# Fitting a minibinder to an aromatic face of dihydrodipicolinate reductase

How does a small protein grip a surface that mixes aromatic rings with polar groups? This site, on a protein annotated as dihydrodipicolinate reductase from Roseibium sp., has strands carrying tyrosine, tryptophan and a few acidic residues, bordered by loops. A binder has to cover the rings while leaving buried polar atoms with partners.

Target sequence: MTRLAALLIPTLIAGSALAAETRLSGGEITALLPEITAKTYDTFQTFSEDGSTDYRASGRPSTGRWRVEDNRYCSTWNTGGTPIWTCYEVLRDGDTLIWVDPNGERTVNTIERK

Starting minibinder, 78 residues: MPVVELIELEQVEGKQYRGNVIVEGKKKPANIVLSDDPEEDPVKKASLPKPNGYISLDFLDEEDREDFAEQVLEKIKQ

Computed backbone of the complex, before any changes:
Amino acid sequence: MTRLAALLIPTLIAGSALAAETRLSGGEITALLPEITAKTYDTFQTFSEDGSTDYRASGRPSTGRWRVEDNRYCSTWNTGGTPIWTCYEVLRDGDTLIWVDPNGERTVNTIERK
Amino acid sequence: MPVVELIELEQVEGKQYRGNVIVEGKKKPANIVLSDDPEEDPVKKASLPKPNGYISLDFLDEEDREDFAEQVLEKIKQ
């Protein structure tokens, strides 16, 4: 037992040292978002399979719509008119989920399973 | 130097436009809706979208809103 444990520890450390962000496909985004809560500081956001999304910051709720388009998460929070959609690349690194806006600006979240 | 500098503007549909602005030295996407009513300000709504909401530009003071509206109208005239 002791001999085998020593051989495995270096492999796990090397794997962790090579952790990298992976861009999610549209299918991966569709499968993931309904199963998680995304958090930033005092905020959290949930996603429903019906295309609704709820966001709460400091006790203030808001509701938007989300969809997947061209391997991107798209959302709209424009109420009372024709929706204007903004689409983001989605990167994942373990429990970190990153929205990358059209100009490359990143928004980092921690994710948790519901 | 303008608080919000419009750098790109593209019509999405009718009075709805998508663009890019510079705010605090950073390029950000922007959503803009023009008014149909000549008695109103030319820009009915403007916002900076976020993955989890938006930041409204309607709370800029009157001078900054008027400056932004002038920039939008100039881009459209091109």

Everything said here about binding comes from computed structures and outcomes, with nothing measured. Each design makes one replacement in the template, the best binder so far, which at first is the starting sequence.

## 1. How does N52H compare with the template?

Result: It scores level and is not kept. Asparagine and histidine at this binder loop position both rest against target Y55, so the ring appears to offer nothing extra.

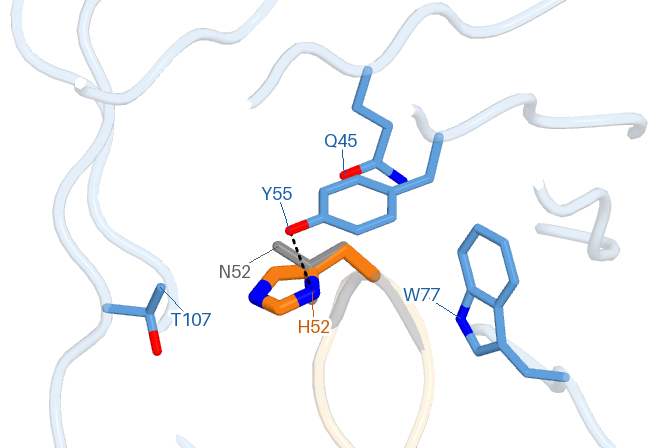
N52H near target Q45, Y55, W77 and T107, with the old side chain gray, the new one orange and target residues blue. In every panel, a dashed line is a polar contact in that particular model; some don't hold up in repeat predictions, and the text doesn't count them.

## 2. What does K45R do in the binder's fourth strand?

Result: The score holds steady, and lysine stays. Lysine grazes target T79, while arginine grazes both T79 and G80. The charge is unchanged and the contact remains marginal.

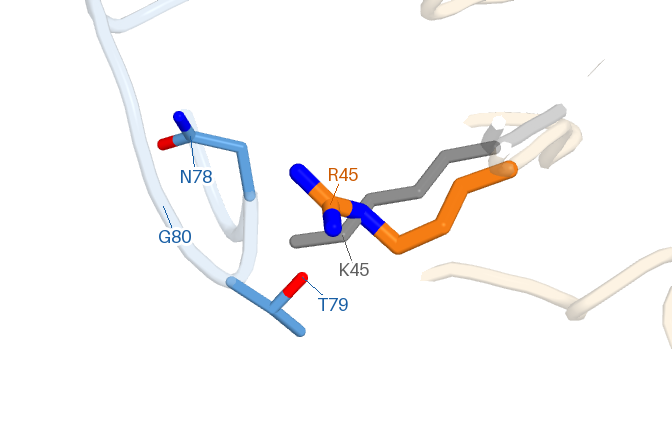
K45R beside target N78, T79 and G80.

## 3. What happens with P51M in the binder's loop?

Result: This design scores far below the template. Proline nestles against target Y88 and W99, and its backbone hydrogen-bonds to target Y73, S75 and W77. With methionine, no reliable binding arrangement is predicted, perhaps because the longer side chain cannot fit.

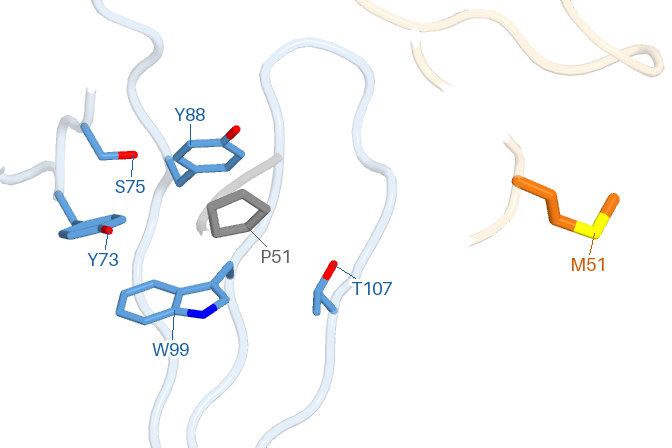
P51M overlaid on the template's pose, among target Y73, S75, Y88, W99 and T107.

## 4. How does S47Y fare in the fourth strand?

Result: It scores above the template and takes its place. Serine has no consistent contact, whereas tyrosine brushes target I84, and binder K45 gains a hydrogen bond to the backbone of target T79. The larger residue may help settle this strand against the target loop.

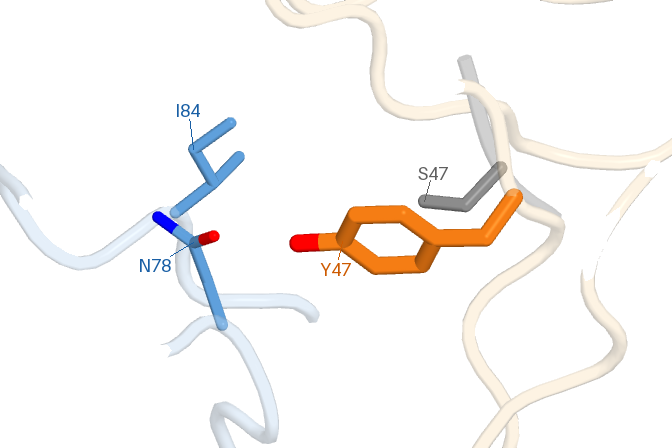
S47Y near target N78 and I84.

## 5. What follows from the charge reversal K50E?

Result: The design scores below the template and is dropped. The backbone of this binder loop residue hydrogen-bonds to target W77 and Y88 with lysine, but only to W77 with glutamate. Repulsion from nearby target E105 could be shifting the loop.

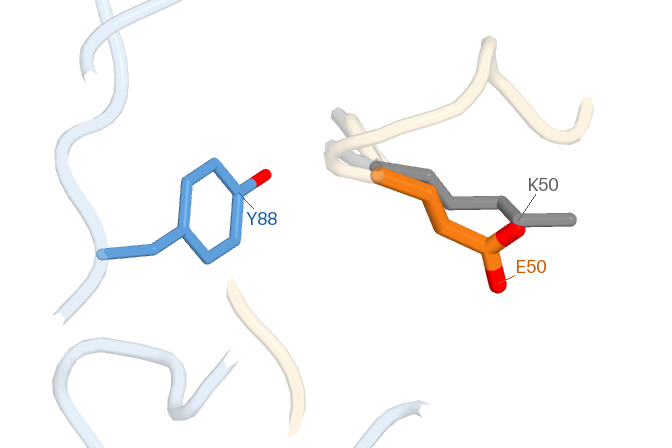
K50E beside target Y88.

## 6. What does K27G change in the third strand?

Result: It ties with the template, which stays. Lysine lies against target N103, and glycine makes a backbone hydrogen bond to it instead. The long side chain seems dispensable.

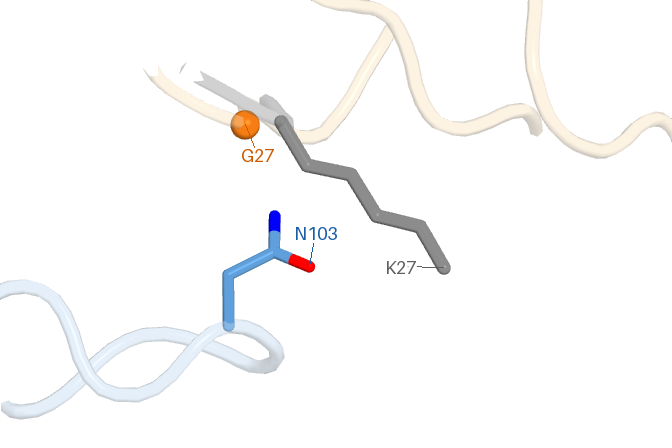
K27G beside target N103.

## 7. And K27R at the same position?

Result: Arginine scores about the same as lysine and is not adopted. It too leans on target N103. Binder Y47 gains a hydrogen bond to target T79 while binder Q16 loses contact with target I84, changes that may offset each other.

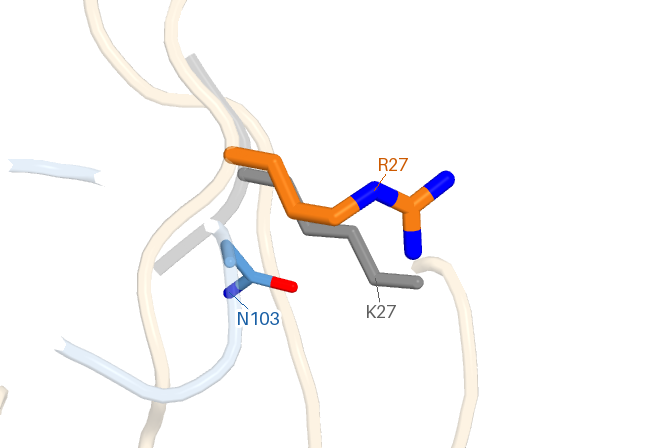
K27R beside target N103.

## 8. Where does Q16Y leave the design?

Result: It scores above the template, and Y16 is carried forward with Y47. In the binder's second strand, glutamine contacts target T82 and I84, and tyrosine extends that coverage to G81. Binder P29 also meets target P102, though binder K45 loses its bond to target T79. A broad ring plausibly suits this loop surface, but the gain need not come from the ring itself.

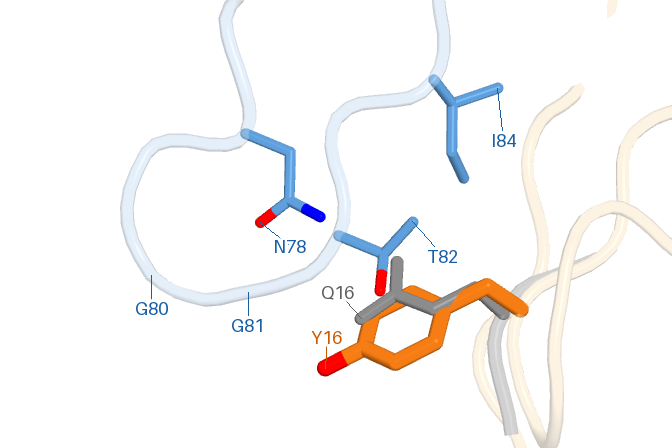
Q16Y near target N78, G80, G81, T82 and I84.

## 9. What is the effect of K50L?

Result: The score is essentially unchanged, so lysine remains. Leucine keeps both backbone hydrogen bonds to target W77 and Y88, and the loss of binder K28's salt bridge to target E105 has no evident cost. Set beside K50E, this suggests that position 50 needs no positive charge but tolerates a negative one poorly.

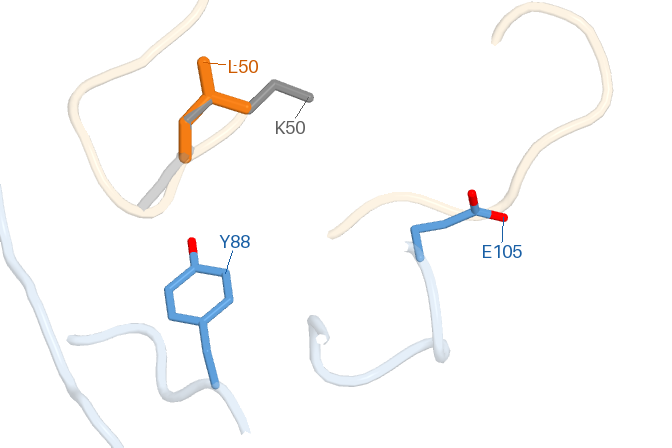
K50L near target Y88 and E105.

## 10. How does P29L play out in the third strand?

Result: It scores on a par with the template and is set aside. Proline touches target T86 and P102, and leucine touches D101 and P102. Binder K45 and Y47 gain hydrogen bonds to target T79, and binder K28 meets target E105, but binder P49 leaves target T86. Contacts are rearranged without net benefit.

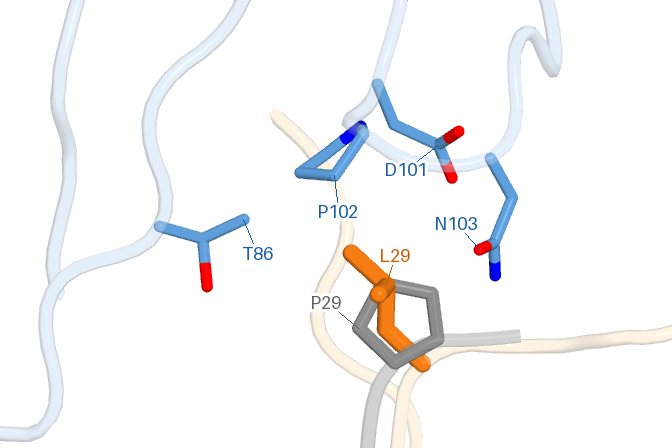
P29L near target T86, D101, P102 and N103.

## 11. What comes of Y16G?

Result: Glycine scores level with tyrosine, which is retained. Coverage of target G81, T82 and I84 shrinks to a glancing touch on I84. Other contacts may compensate, since binder P29 reaches target D101 and binder K45 and Y47 engage target T79. The ring is therefore not essential, and the earlier gain might partly reflect removing glutamine.

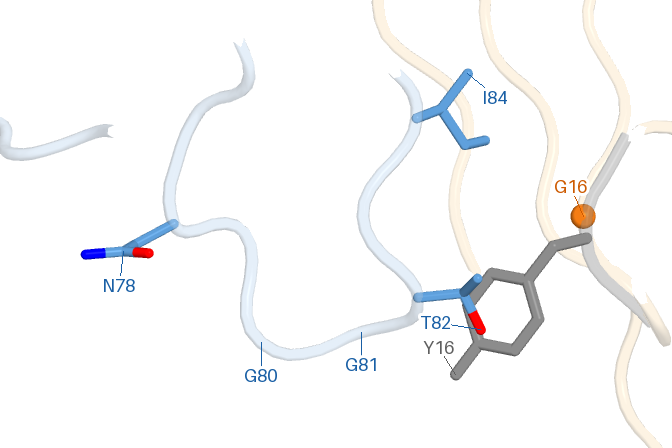
Y16G near target N78, G80, G81, T82 and I84.

## 12. What does V12A do in the first strand?

Result: It scores below the template, so valine stays. Valine only skims target T82, P83 and I84, and alanine has no lasting contact. Binder E13, Y16 and P29 lose their respective contacts with target T82, G81 and P102, although binder K45 and Y47 gain contacts with T79. Valine favors strand structure and may hold its neighbors in position.

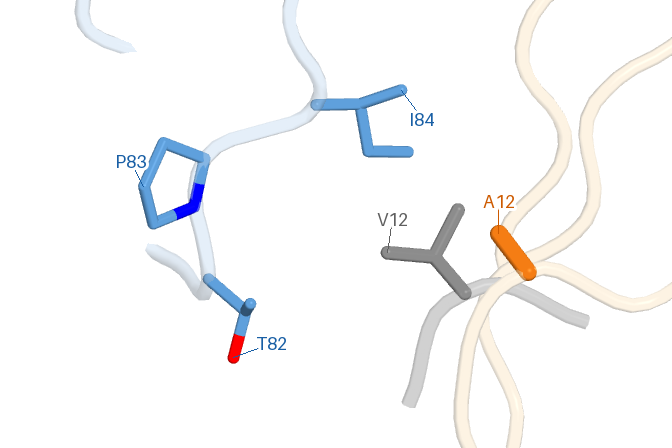
V12A near target T82, P83 and I84.

## 13. How does P29T compare?

Result: Threonine scores below proline and is discarded. It trades contact with target T86 and P102 for a hydrogen bond to target N103, while binder N20 loses its own bond to N103. Since leucine is tolerated, a nonpolar side chain touching this target loop seems preferable to a competing polar one.

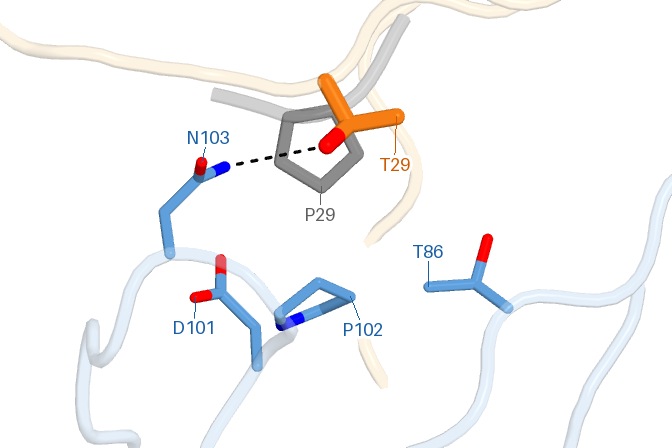
P29T near target T86, D101, P102 and N103.

## 14. What happens with P51Y?

Result: The score falls far below the template's. Proline sits against target Y88 and W99, with backbone hydrogen bonds to target Q45, Y73 and S75. Tyrosine yields no dependable model of the complex. As with methionine, crowding is a likely cause.

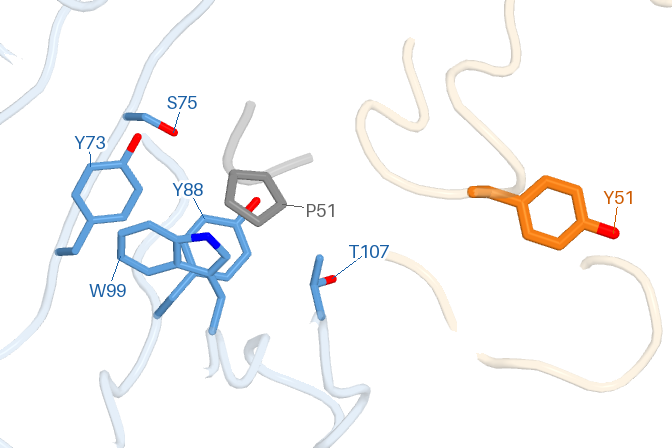
P51Y overlaid on the template's pose, among target Y73, S75, Y88, W99 and T107.

## 15. How does E13V fare in the first strand?

Result: This design scores above the template and becomes the new one, adding V13 to Y16 and Y47. Glutamate and valine both contact target T82, but valine is uncharged and well suited to a strand, which may steady this edge. Binder K45 and Y47 gain hydrogen bonds to target T79, and binder P29 shifts from target P102 to D101. Those bonds also appear in designs that do not improve, so they cannot be the whole explanation.

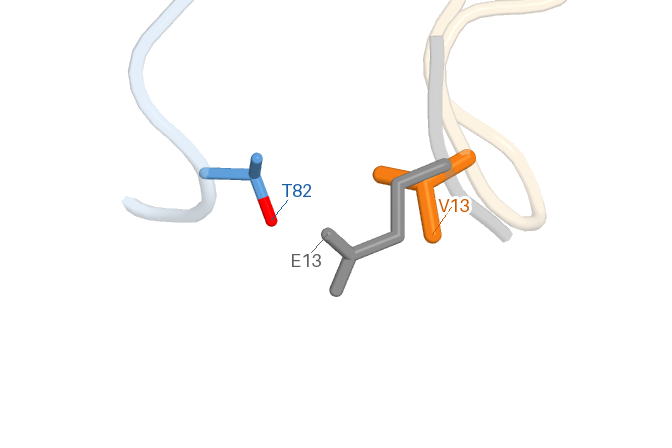
E13V beside target T82.

## 16. What is the effect of P51F?

Result: It scores far below the template. Proline fits against target Y88, W99 and T107, its backbone bonded to target Q45 and Y73. With phenylalanine, the binder's placement becomes uncertain. Tyrosine's hydroxyl is thus unlikely to explain the P51Y result, and bulk is the common factor.

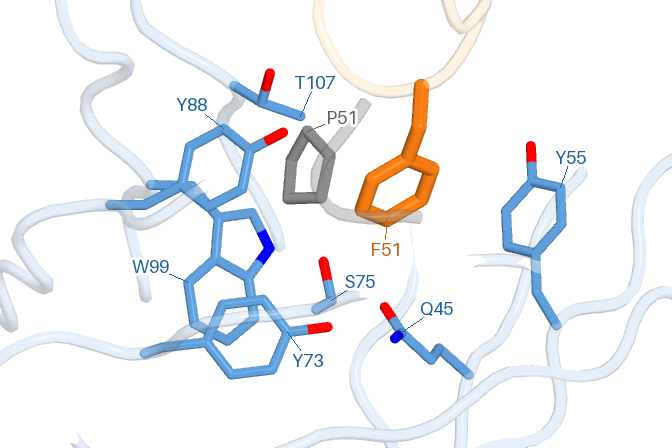
P51F overlaid on the template's pose, among target Q45, Y55, Y73, S75, Y88, W99 and T107.

## 17. What follows from N52D?

Result: Aspartate scores far below asparagine and is rejected. It still rests on target Y55, but binder Y47 loses its hold on target T79, and binder P29 leaves target D101. The two side chains are similar in size and histidine is tolerated, so the likely cost is placing a negative charge against this aromatic surface.

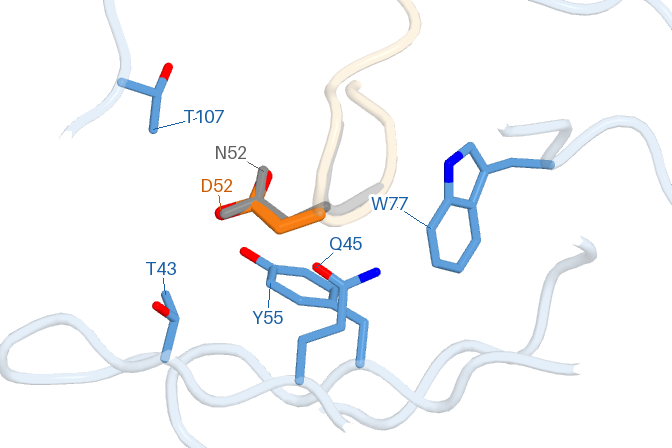
N52D near target T43, Q45, Y55, W77 and T107.

## 18. How does P51A compare?

Result: Alanine matches the template's score, and proline is kept. It preserves contact with target Y88 and W99 but not T107, and its backbone bonds to target Q45 and Y88 rather than Q45 and Y73. Binder P29 regains target P102. Small size, more than proline's ring, appears to be what this position requires.

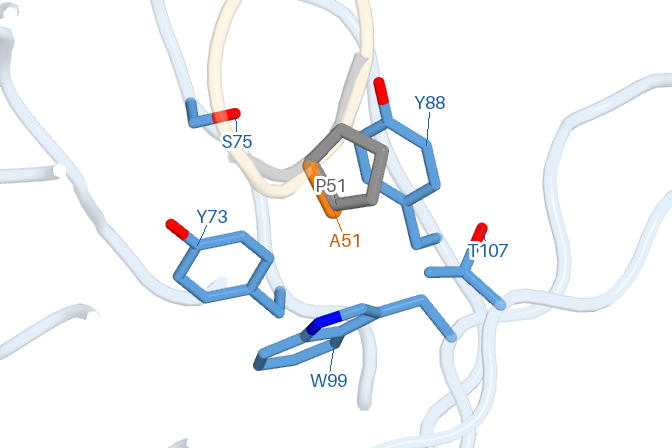
P51A among target Y73, S75, Y88, W99 and T107.

## What does this target want from a binder?

The best design is number 15, carrying S47Y, Q16Y and E13V. It scores far above the starting binder, and its interface is predicted with confidence.

Final sequence: MPVVELIELEQVVGKYYRGNVIVEGKKKPANIVLSDDPEEDPVKKAYLPKPNGYISLDFLDEEDREDFAEQVLEKIKQ

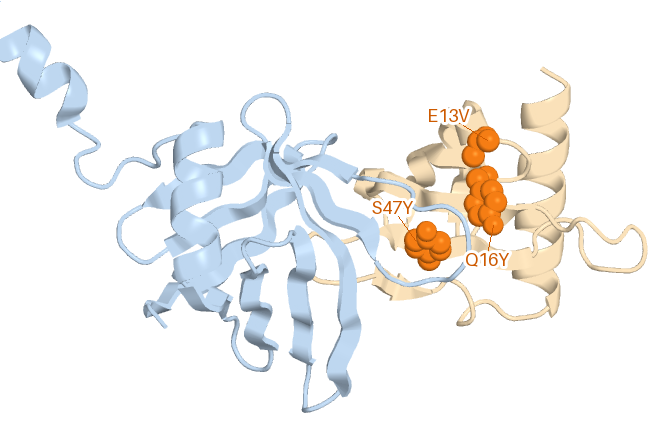
The final complex, with the target pale blue, the binder pale orange and side chains that differ from the start as orange spheres.

The predictions favor a binder loop lying close against the target's aromatic strands, with backbone hydrogen bonds from positions 50, 51 and 53 to target Q45, Y73, W77 and Y88. Binder position 51 should be small, either proline or alanine, to fit against target Y88 and W99. Lysine or leucine serves at 50, and asparagine or histidine at 52, against target Y55.

Along the target loop from T79 to I84, the models favor binder valines at 12 and 13 and tyrosine at 47. Tyrosine at 16 beats glutamine, though glycine does about as well. Near target D101 to N103, binder position 29 prefers proline or leucine, while 27 is permissive.

The predictions argue most strongly against bulky residues at binder position 51 and aspartate at 52, and also against glutamate at 50, threonine at 29 and alanine at 12.